Client: A tyrosine sits among the leucines and alanines on the helical face of my target, the addiction module toxin RelE from Coriobacteriaceae. What does a nanobody need to fit this site?

The target sequence is: MHRYEILATRRFEDDLDTALSWRLREVGRSSAARLYSTYLSKLDTLETFPLLGGRVEGSEYRCTAIGGYIAVYSVDEAARVVTLMRLFHMSADWRARLLADEIEDRPN

The starting nanobody is: QVQLVESGGGMVQPGGSLRLSCAASGFTLESYRMSWVRRAPGKGPEWVSVIFRDGGTTSYADSVEGRFTISRDNAKNTLYLQMNSLKPEDTALYYCARMVEITEDLYRFYWGQGTQVTVSS

Modelled complex:
């Protein structure tokens, strides 16, 4: 049984570092600990069930919750790779921010 | 290349202590967020502790807070987990871990081989 490999972009790593650092400074250790533990558990789940997350309308990305955040990821089924792209706070207008980035990254 | 080798596991009775070590080579520990993760039989991964690059920012899962202490020795390039007041529910395979860069913009999680901790009467 081949599991998917999980990769992350630099931008995802920066998003995660920002979220964890904010939780440590502004909320507390247990808040940061839960987010990190949920993140690790989600990686294990995505290795087996990469299509678990719902599709993001207007894109080929998928999304899934990690605590109070939304992780946006892509799936390459042929290569059997999941790539974590972004981590947004759930209260942000993240769909608009994600789709704006897509438009700017795809010159016509 | 990046290597992480865990050691110090073993069998102890409840209330006992163990100190786990993670010898790192191929990189400087203090340049990265490092973590301890455990996997109990039949369960998914459970985060235990993290130490941030500054060495002073650490976090613990609620289940181990007050009993476990993460630390590192930069001169020996070694990460530690001091485990006190061990309980049967701490029985697991323990790993140290970090994200590693595989290309200019892509990263993956890298684990050592793990060291077994068994807490039983």
């Amino acid at each position: 049984m081949h599991r998917y490999e999980i990769l992350a972009t630099r931008r995802f790593e920066d998003d995660l570092d920002t979220a964890l650092s904010w939780r440590l400074r502004e909320v507390g250790r247990s808040s940061a600990a839960r987010l990190y533990s949920t993140y690790l558990s989600k990686l294990d789940t995505l290795e087996t069930f990469p299509l678990l997350g719902g599709r993001v309308e207007g894109s080929e990305y998928r999304c899934t919750a990690i605590g109070g955040y939304i992780a946006v990821y892509s799936v390459d089924e042929a290569a059997r790779v999941v790539t974590l792209m972004r981590l947004f706070h759930m209260s942000a207008d993240w769909r608009a921010r994600l789709l704006a980035d897509e438009i700017e990254d795809r010159p016509n | 290349q990046v290597q992480l080798v865990e050691s110090g596991g073993g069998m102890v009775q409840p209330g006992g202590s163990l100190r786990l070590s993670c010898a790192a080579s191929g990189f400087t520990l203090e340049s990265y967020r490092m973590s301890w993760v455990r996997r109990a039989p039949g369960k998914g991964p459970e985060w235990v502790s993290v130490i941030f690059r500054d060495g002073g920012t650490t976090s613990y899962a609620d289940s181990v807070e007050g009993r476990f202490t993460i630390s590192r020795d930069n001169a020996k390039n070694t990460l530690y987990l001091q485990m006190n007041s061990l309980k049967p529910e701490d029985t697991a395979l323990y790993y140290c871990a970090r994200m590693v860069e595989i290309t200019e913009d892509l990263y993956r999680f890298y684990w050592g081989q793990g060291t077994q901790v068994t807490v039983s009467s």

Consultant: Every structure and outcome here comes from computational prediction, not measurement. Numbering runs sequentially along each chain, without an antibody scheme. Each step mutates the best nanobody so far, which I call the template.

Client: The first step makes R to K at position 33 in CDR1, with T to Y at position 57 and S to N at position 59 in CDR2. What happens?

Consultant: A large predicted loss. Binder R33 originally forms salt bridges with target E13 and D17, while binder T57 rests on target L24. The variant cannot be placed reliably, so the cause stays open.

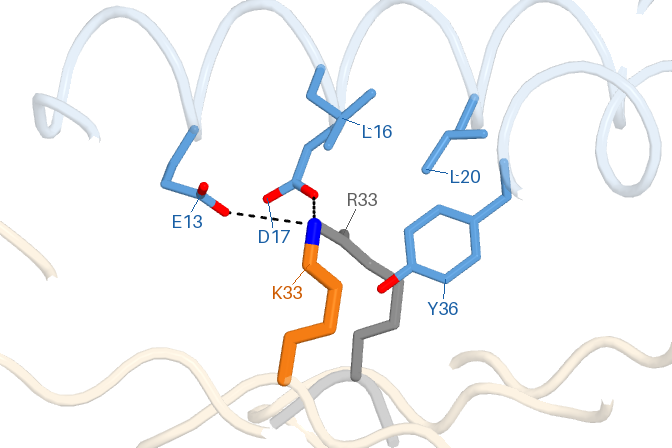
R to K at position 33 near target E13, D17 and L20, with the old side chain gray, the new one orange and target residues blue. These views use one predicted model apiece and draw its polar contacts as dashes; the text counts only contacts that most of the models share.

Client: What about S to D at position 35, R to Y at position 53 and E to Y at position 101, one in each CDR?

Consultant: The predicted loss is again large, and the binding geometry is uncertain. The template's S35 hydrogen-bonds to target Y36, and its E101 pairs with target R10. Disturbing either could contribute.

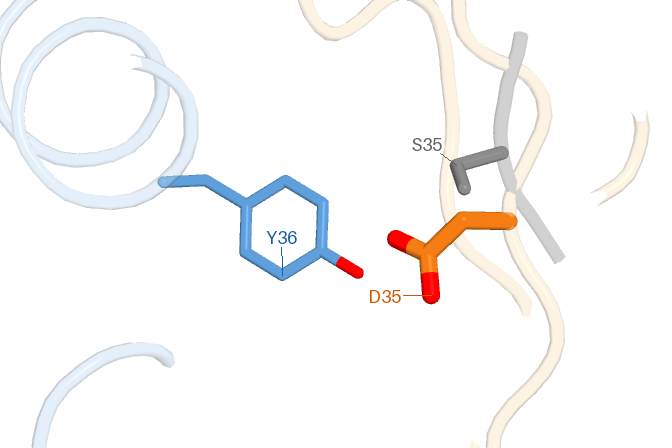
S to D at position 35, beside target Y36.

Client: And D to Y at position 105 in CDR3, alone?

Consultant: That is enough for a large predicted loss. Binder D105 makes a backbone hydrogen bond with target R10, and the variant has no dependable placement. A bulky ring may disturb the loop there.

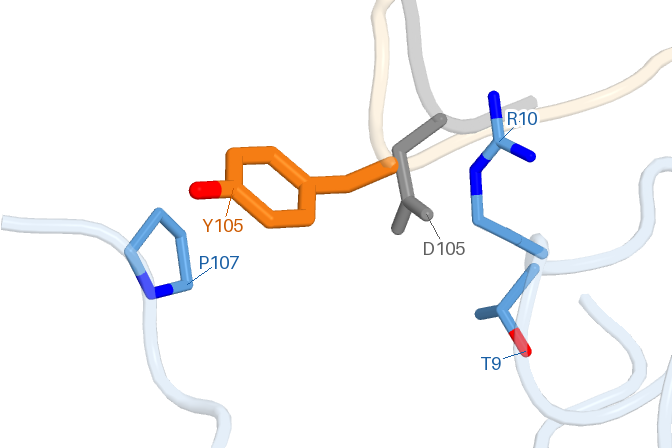
D to Y at position 105, near target T9 and R10.

Client: Next comes F to Y at position 52 in CDR2, with F to L at position 109 in CDR3.

Consultant: This gives a predicted loss. Binder Y52 keeps target L24 but gives up L20, and the smaller L109 only grazes target L40, where phenylalanine sat snugly. A new salt bridge from binder D105 to target R10 apparently cannot offset the thinner packing.

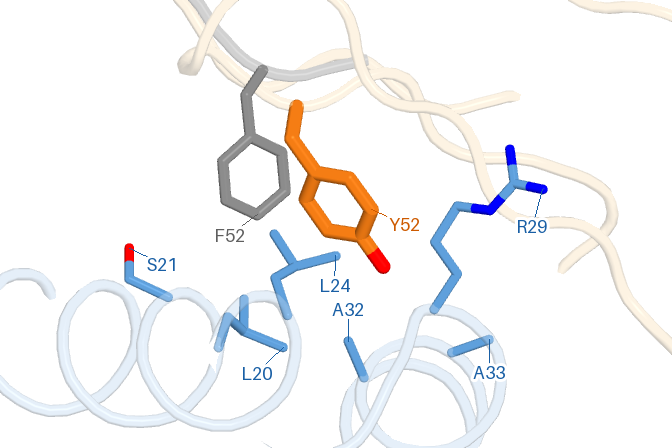
F to Y at position 52, near target L20 and L24.

Client: Suppose F to Y at position 52 comes with T to Y at position 57.

Consultant: Then the predicted loss is large. Both original residues lean on target L24, but without a trustworthy arrangement for the variant, contacts cannot explain the result.

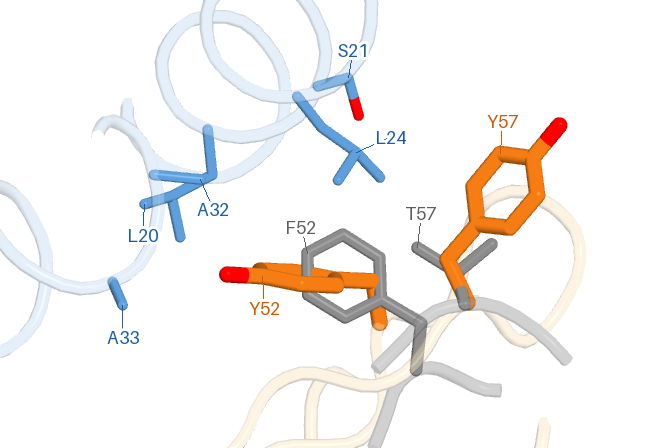
F to Y at position 52 and T to Y at position 57, near target L20, L24 and A32.

Client: How about Y to R at position 32 in CDR1, with F to L at position 109?

Consultant: A predicted gain, and this becomes the template. Binder Y32 had no lasting contact, whereas R32 forms salt bridges with target D14 and D17 and hydrogen-bonds to the backbone of E13. A positive charge suits that acidic patch. Binder L109 now nestles against target I6 and L43 and pairs with the backbone of I6. Both mutations look useful, but neither is isolated.

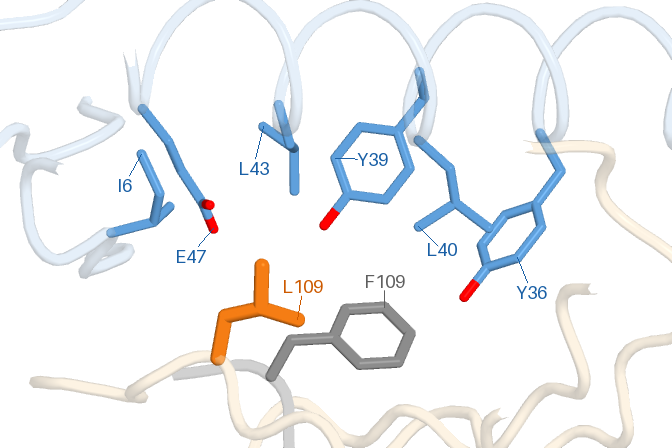
F to L at position 109, among target I6, L40 and L43.

Client: Within CDR3, what of D to Q at position 105, L to A at position 106 and L to W at position 109?

Consultant: They bring a large predicted loss. Binder Q105 loses the backbone bond and salt bridge to target R10, and A106 lets go of target T9. Binder W109 reaches target L40 and L43 but abandons I6. The loop seems to peel away from the target's strand.

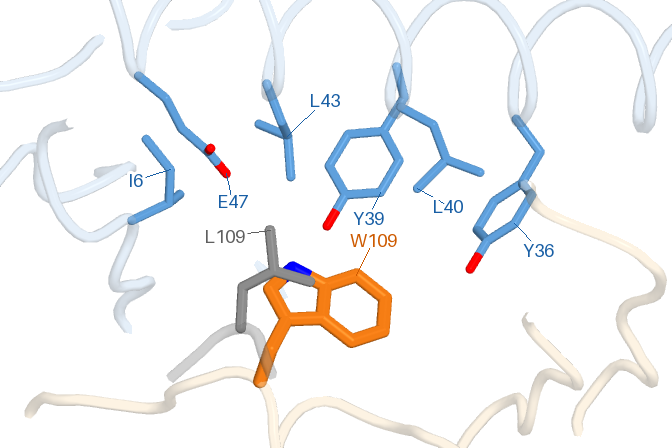
L to W at position 109, among target I6, L40 and L43.

Client: And S to D at position 35, S to G at position 59 and, in CDR3, R to Q at position 108?

Consultant: Another large predicted loss. Binder Q108 trades a salt bridge with target E5 for a hydrogen bond, and binder R32 loses target E13 and D14. Binder D35 does hydrogen-bond to target Y36, though burying a charge there may be costly.

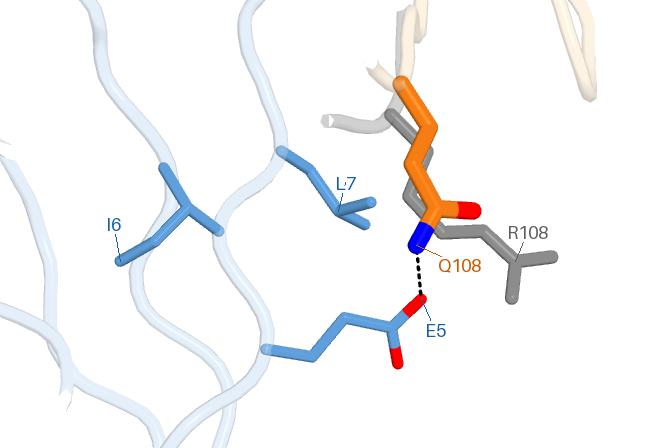
R to Q at position 108, beside target E5, I6 and L7.

Client: What does L to D at position 106 do by itself?

Consultant: It causes a large predicted loss. The leucine lies against target T9, while aspartate merely brushes target A8. Binder R32 also loses target E13 and D14, suggesting that this nonpolar contact helps seat the wider interface.

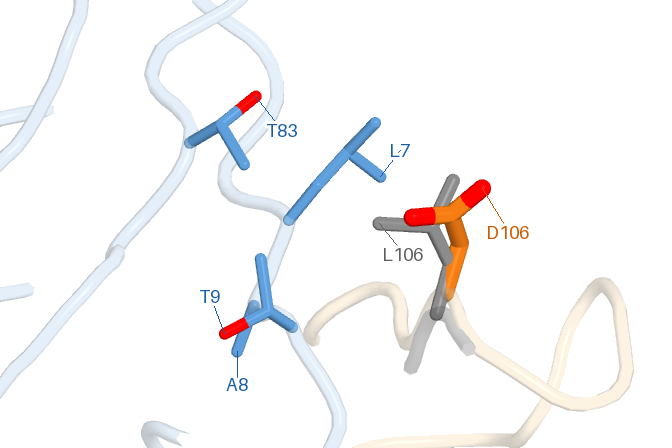
L to D at position 106, near target L7, A8 and T9.

Client: And L to Y at position 109, also alone?

Consultant: Here too the predicted loss is large. The tyrosine hydrogen-bonds to target Y39 and keeps L43, but forfeits both packing and backbone pairing with I6. Its longer, polar-tipped side chain probably pulls the loop out of line.

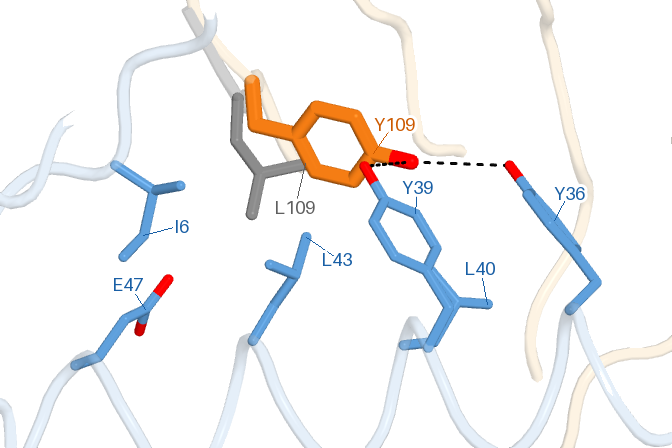
L to Y at position 109, among target I6, Y39 and L43.

Client: The next step pairs R to K at position 32 with T to Y at position 58 in CDR2.

Consultant: The result is a predicted loss. Binder Y58 gains contact with target R29, but K32 holds none of arginine's contacts with target E13, D14 and D17. Charge alone may be insufficient, since arginine's broad tip spans several partners more readily.

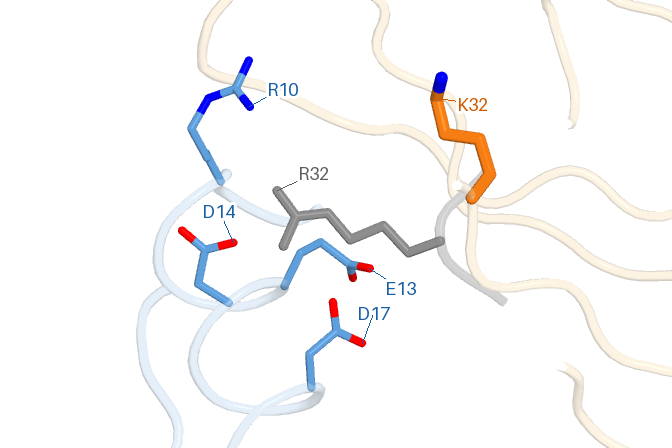
R to K at position 32, near target E13, D14 and D17.

Client: What about R to Y at position 33?

Consultant: That single mutation yields a predicted gain and joins the template. The salt bridges to target E13 and D17 go, but tyrosine hydrogen-bonds to D17 and adds L20 to the contacts with L16 and Y36. With binder R32 already serving the acidic patch, a ring plausibly suits this partly nonpolar spot better.

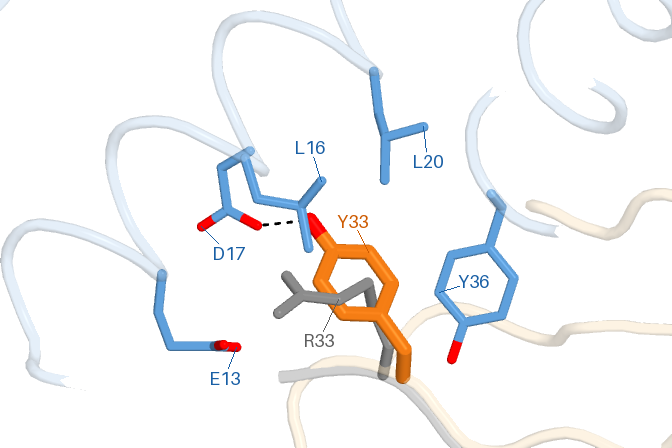
R to Y at position 33, among target L16, D17, L20 and Y36.

Client: Now T to L at position 58, E to D at position 101 and R to N at position 108?

Consultant: A large predicted loss, with no reliable placement. In the template, binder R108 pairs with target E5 and lies across L7, which short, neutral asparagine is unlikely to match. The other mutations may share the blame.

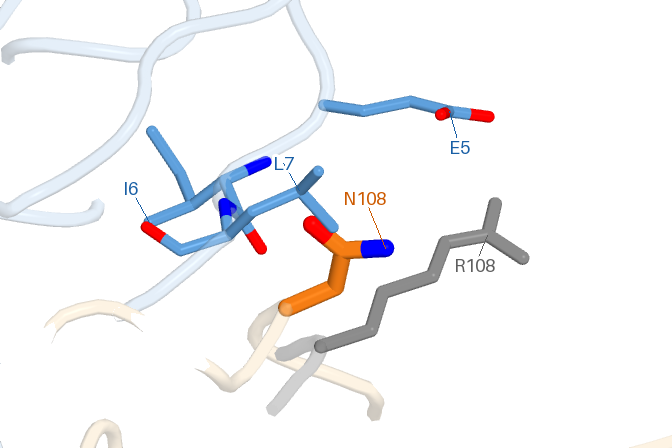
R to N at position 108, overlaid on the template's pose beside target E5, I6 and L7.

Client: How do T to S at position 57, E to P at position 104 in CDR3 and L to F at position 109 fare?

Consultant: They add up to a predicted loss. Binder F109 keeps its backbone bond to target I6 and adds L40, while position 104 stays peripheral. However, binder S57 and F52 both lose target L24, which may be the cost.

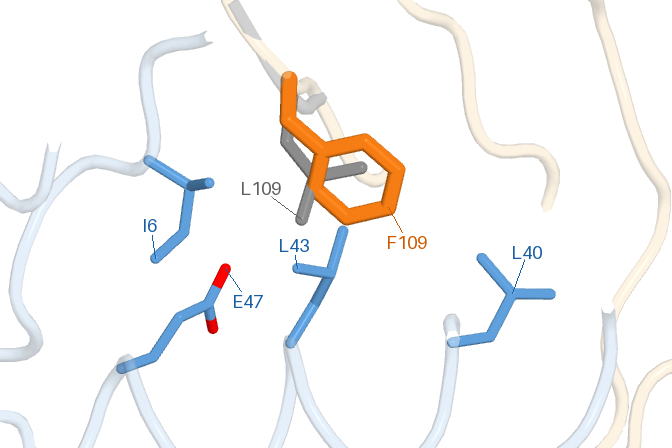
L to F at position 109, among target I6, L40 and L43.

Client: And S to G at position 59 with L to I at position 109?

Consultant: Also a predicted loss. Isoleucine preserves leucine's contacts with target I6 and L43, while glycine loosens the contact with target A33. Such small differences do not clearly explain it.

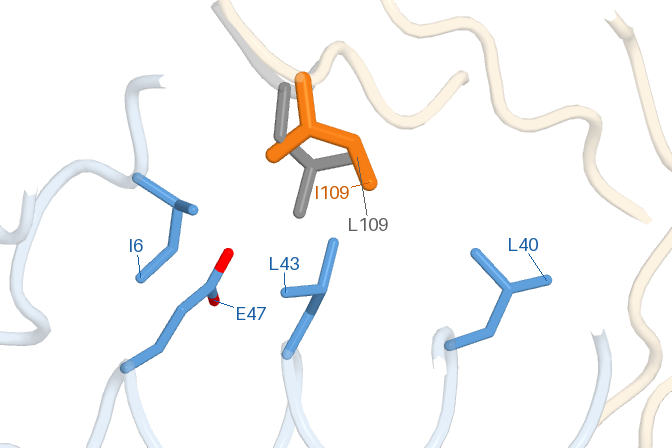
L to I at position 109, near target I6 and L43.

Client: What follows from V to F at position 50 in CDR2, S to V at position 59 and L to V at position 109?

Consultant: A large predicted loss follows. Binder F50 still meets target Y36, and V59 touches target R29 and A33. Binder V109 keeps target L43 but loses I6, backbone bond included, perhaps because valine is too short to span both.

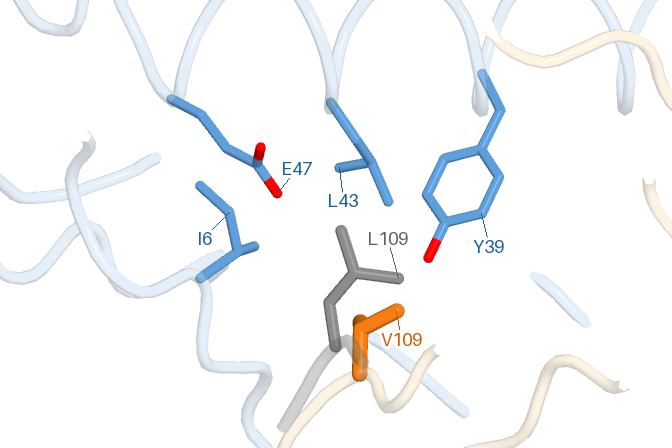
L to V at position 109, near target I6, Y39 and L43.

Client: Then Y to G at position 33 with D to K at position 105?

Consultant: That pair shows a predicted loss. Glycine gives up the ring's packing against target L16, L20 and Y36 and its hydrogen bond to D17. Binder K105 retains the backbone bond to target R10, so the missing ring is the likelier cause.

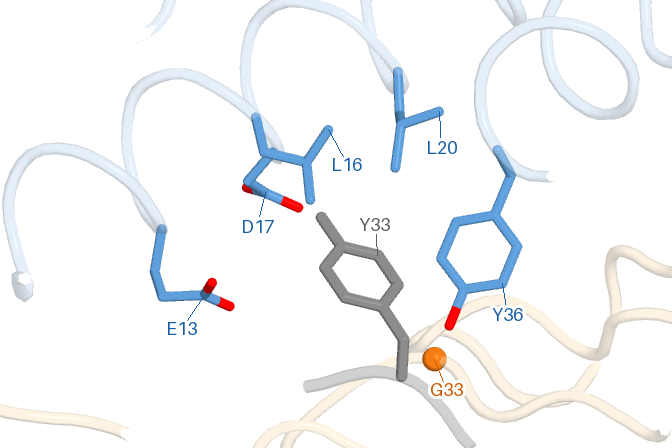
Y to G at position 33, among target L16, D17, L20 and Y36.

Client: What about F to Y at position 52, T to F at position 57 and E to R at position 101?

Consultant: Together they give a predicted gain, and all enter the template. Binder Y52 leaves target L20 and L24 to hydrogen-bond with D17, while binder F57 covers target L24 and A32. Position 101 has no stable contact before or after. Since Y52 also appears in earlier losses, its value may depend on neighbors such as F57 covering the nonpolar patch.

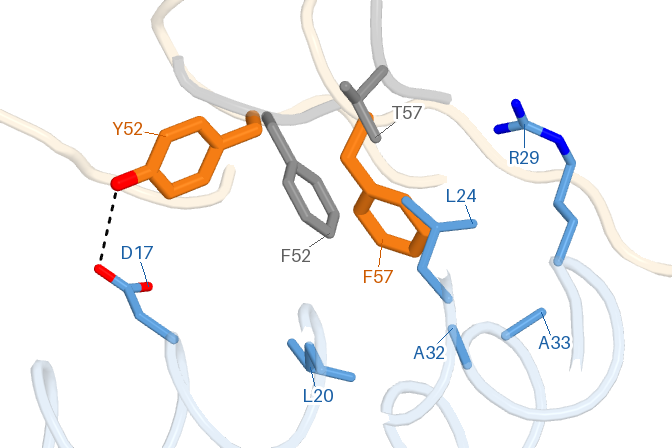
F to Y at position 52 and T to F at position 57, near target D17, L24 and A32.

Client: And V to I at position 50?

Consultant: It produces a predicted loss. Either side chain touches target Y36, but binder S35 now loses its hydrogen bond to that tyrosine, and binder Y52 loses target D17. The extra carbon may crowd a close fit.

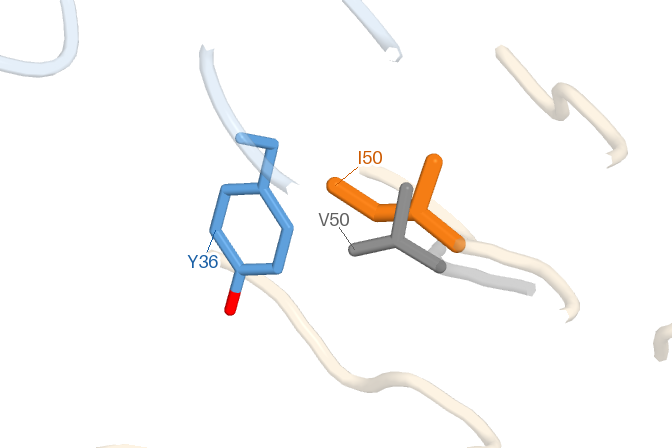
V to I at position 50, beside target Y36.

Client: Which design comes out best overall?

Consultant: The template carrying R32, Y33, Y52, F57, R101 and L109, a large predicted gain over the start with a confidently modelled interface.

Its sequence is: QVQLVESGGGMVQPGGSLRLSCAASGFTLESRYMSWVRRAPGKGPEWVSVIYRDGGFTSYADSVEGRFTISRDNAKNTLYLQMNSLKPEDTALYYCARMVRITEDLYRLYWGQGTQVTVSS

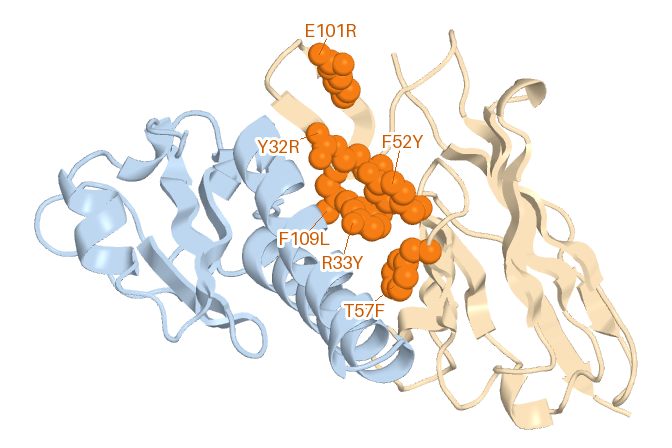
The final complex, with the target pale blue, the binder pale orange and side chains that differ from the start as orange spheres.

Client: So what does this target want from a binder?

Consultant: The predictions favor a CDR3 running along the target's strand, with binder D105, Y107 and L109 pairing with the backbones of target R10, A8 and I6. They prefer leucine at 109, a nonpolar side chain at 106 and arginine at 108 facing target E5.

On the helices, they favor binder R32 for the acidic patch, Y33 and Y52 hydrogen-bonding to target D17, and F57 over target L24. Target Y36 is best surrounded by the binder's Y33 and W47 rings and its compact S35 and V50.

Single mutations argue against tyrosine at 105 or 109, aspartate at 106 and isoleucine at 50. Less directly, combined mutations discourage lysine at 32, aspartate at 35, and shorter side chains at 33 or 108.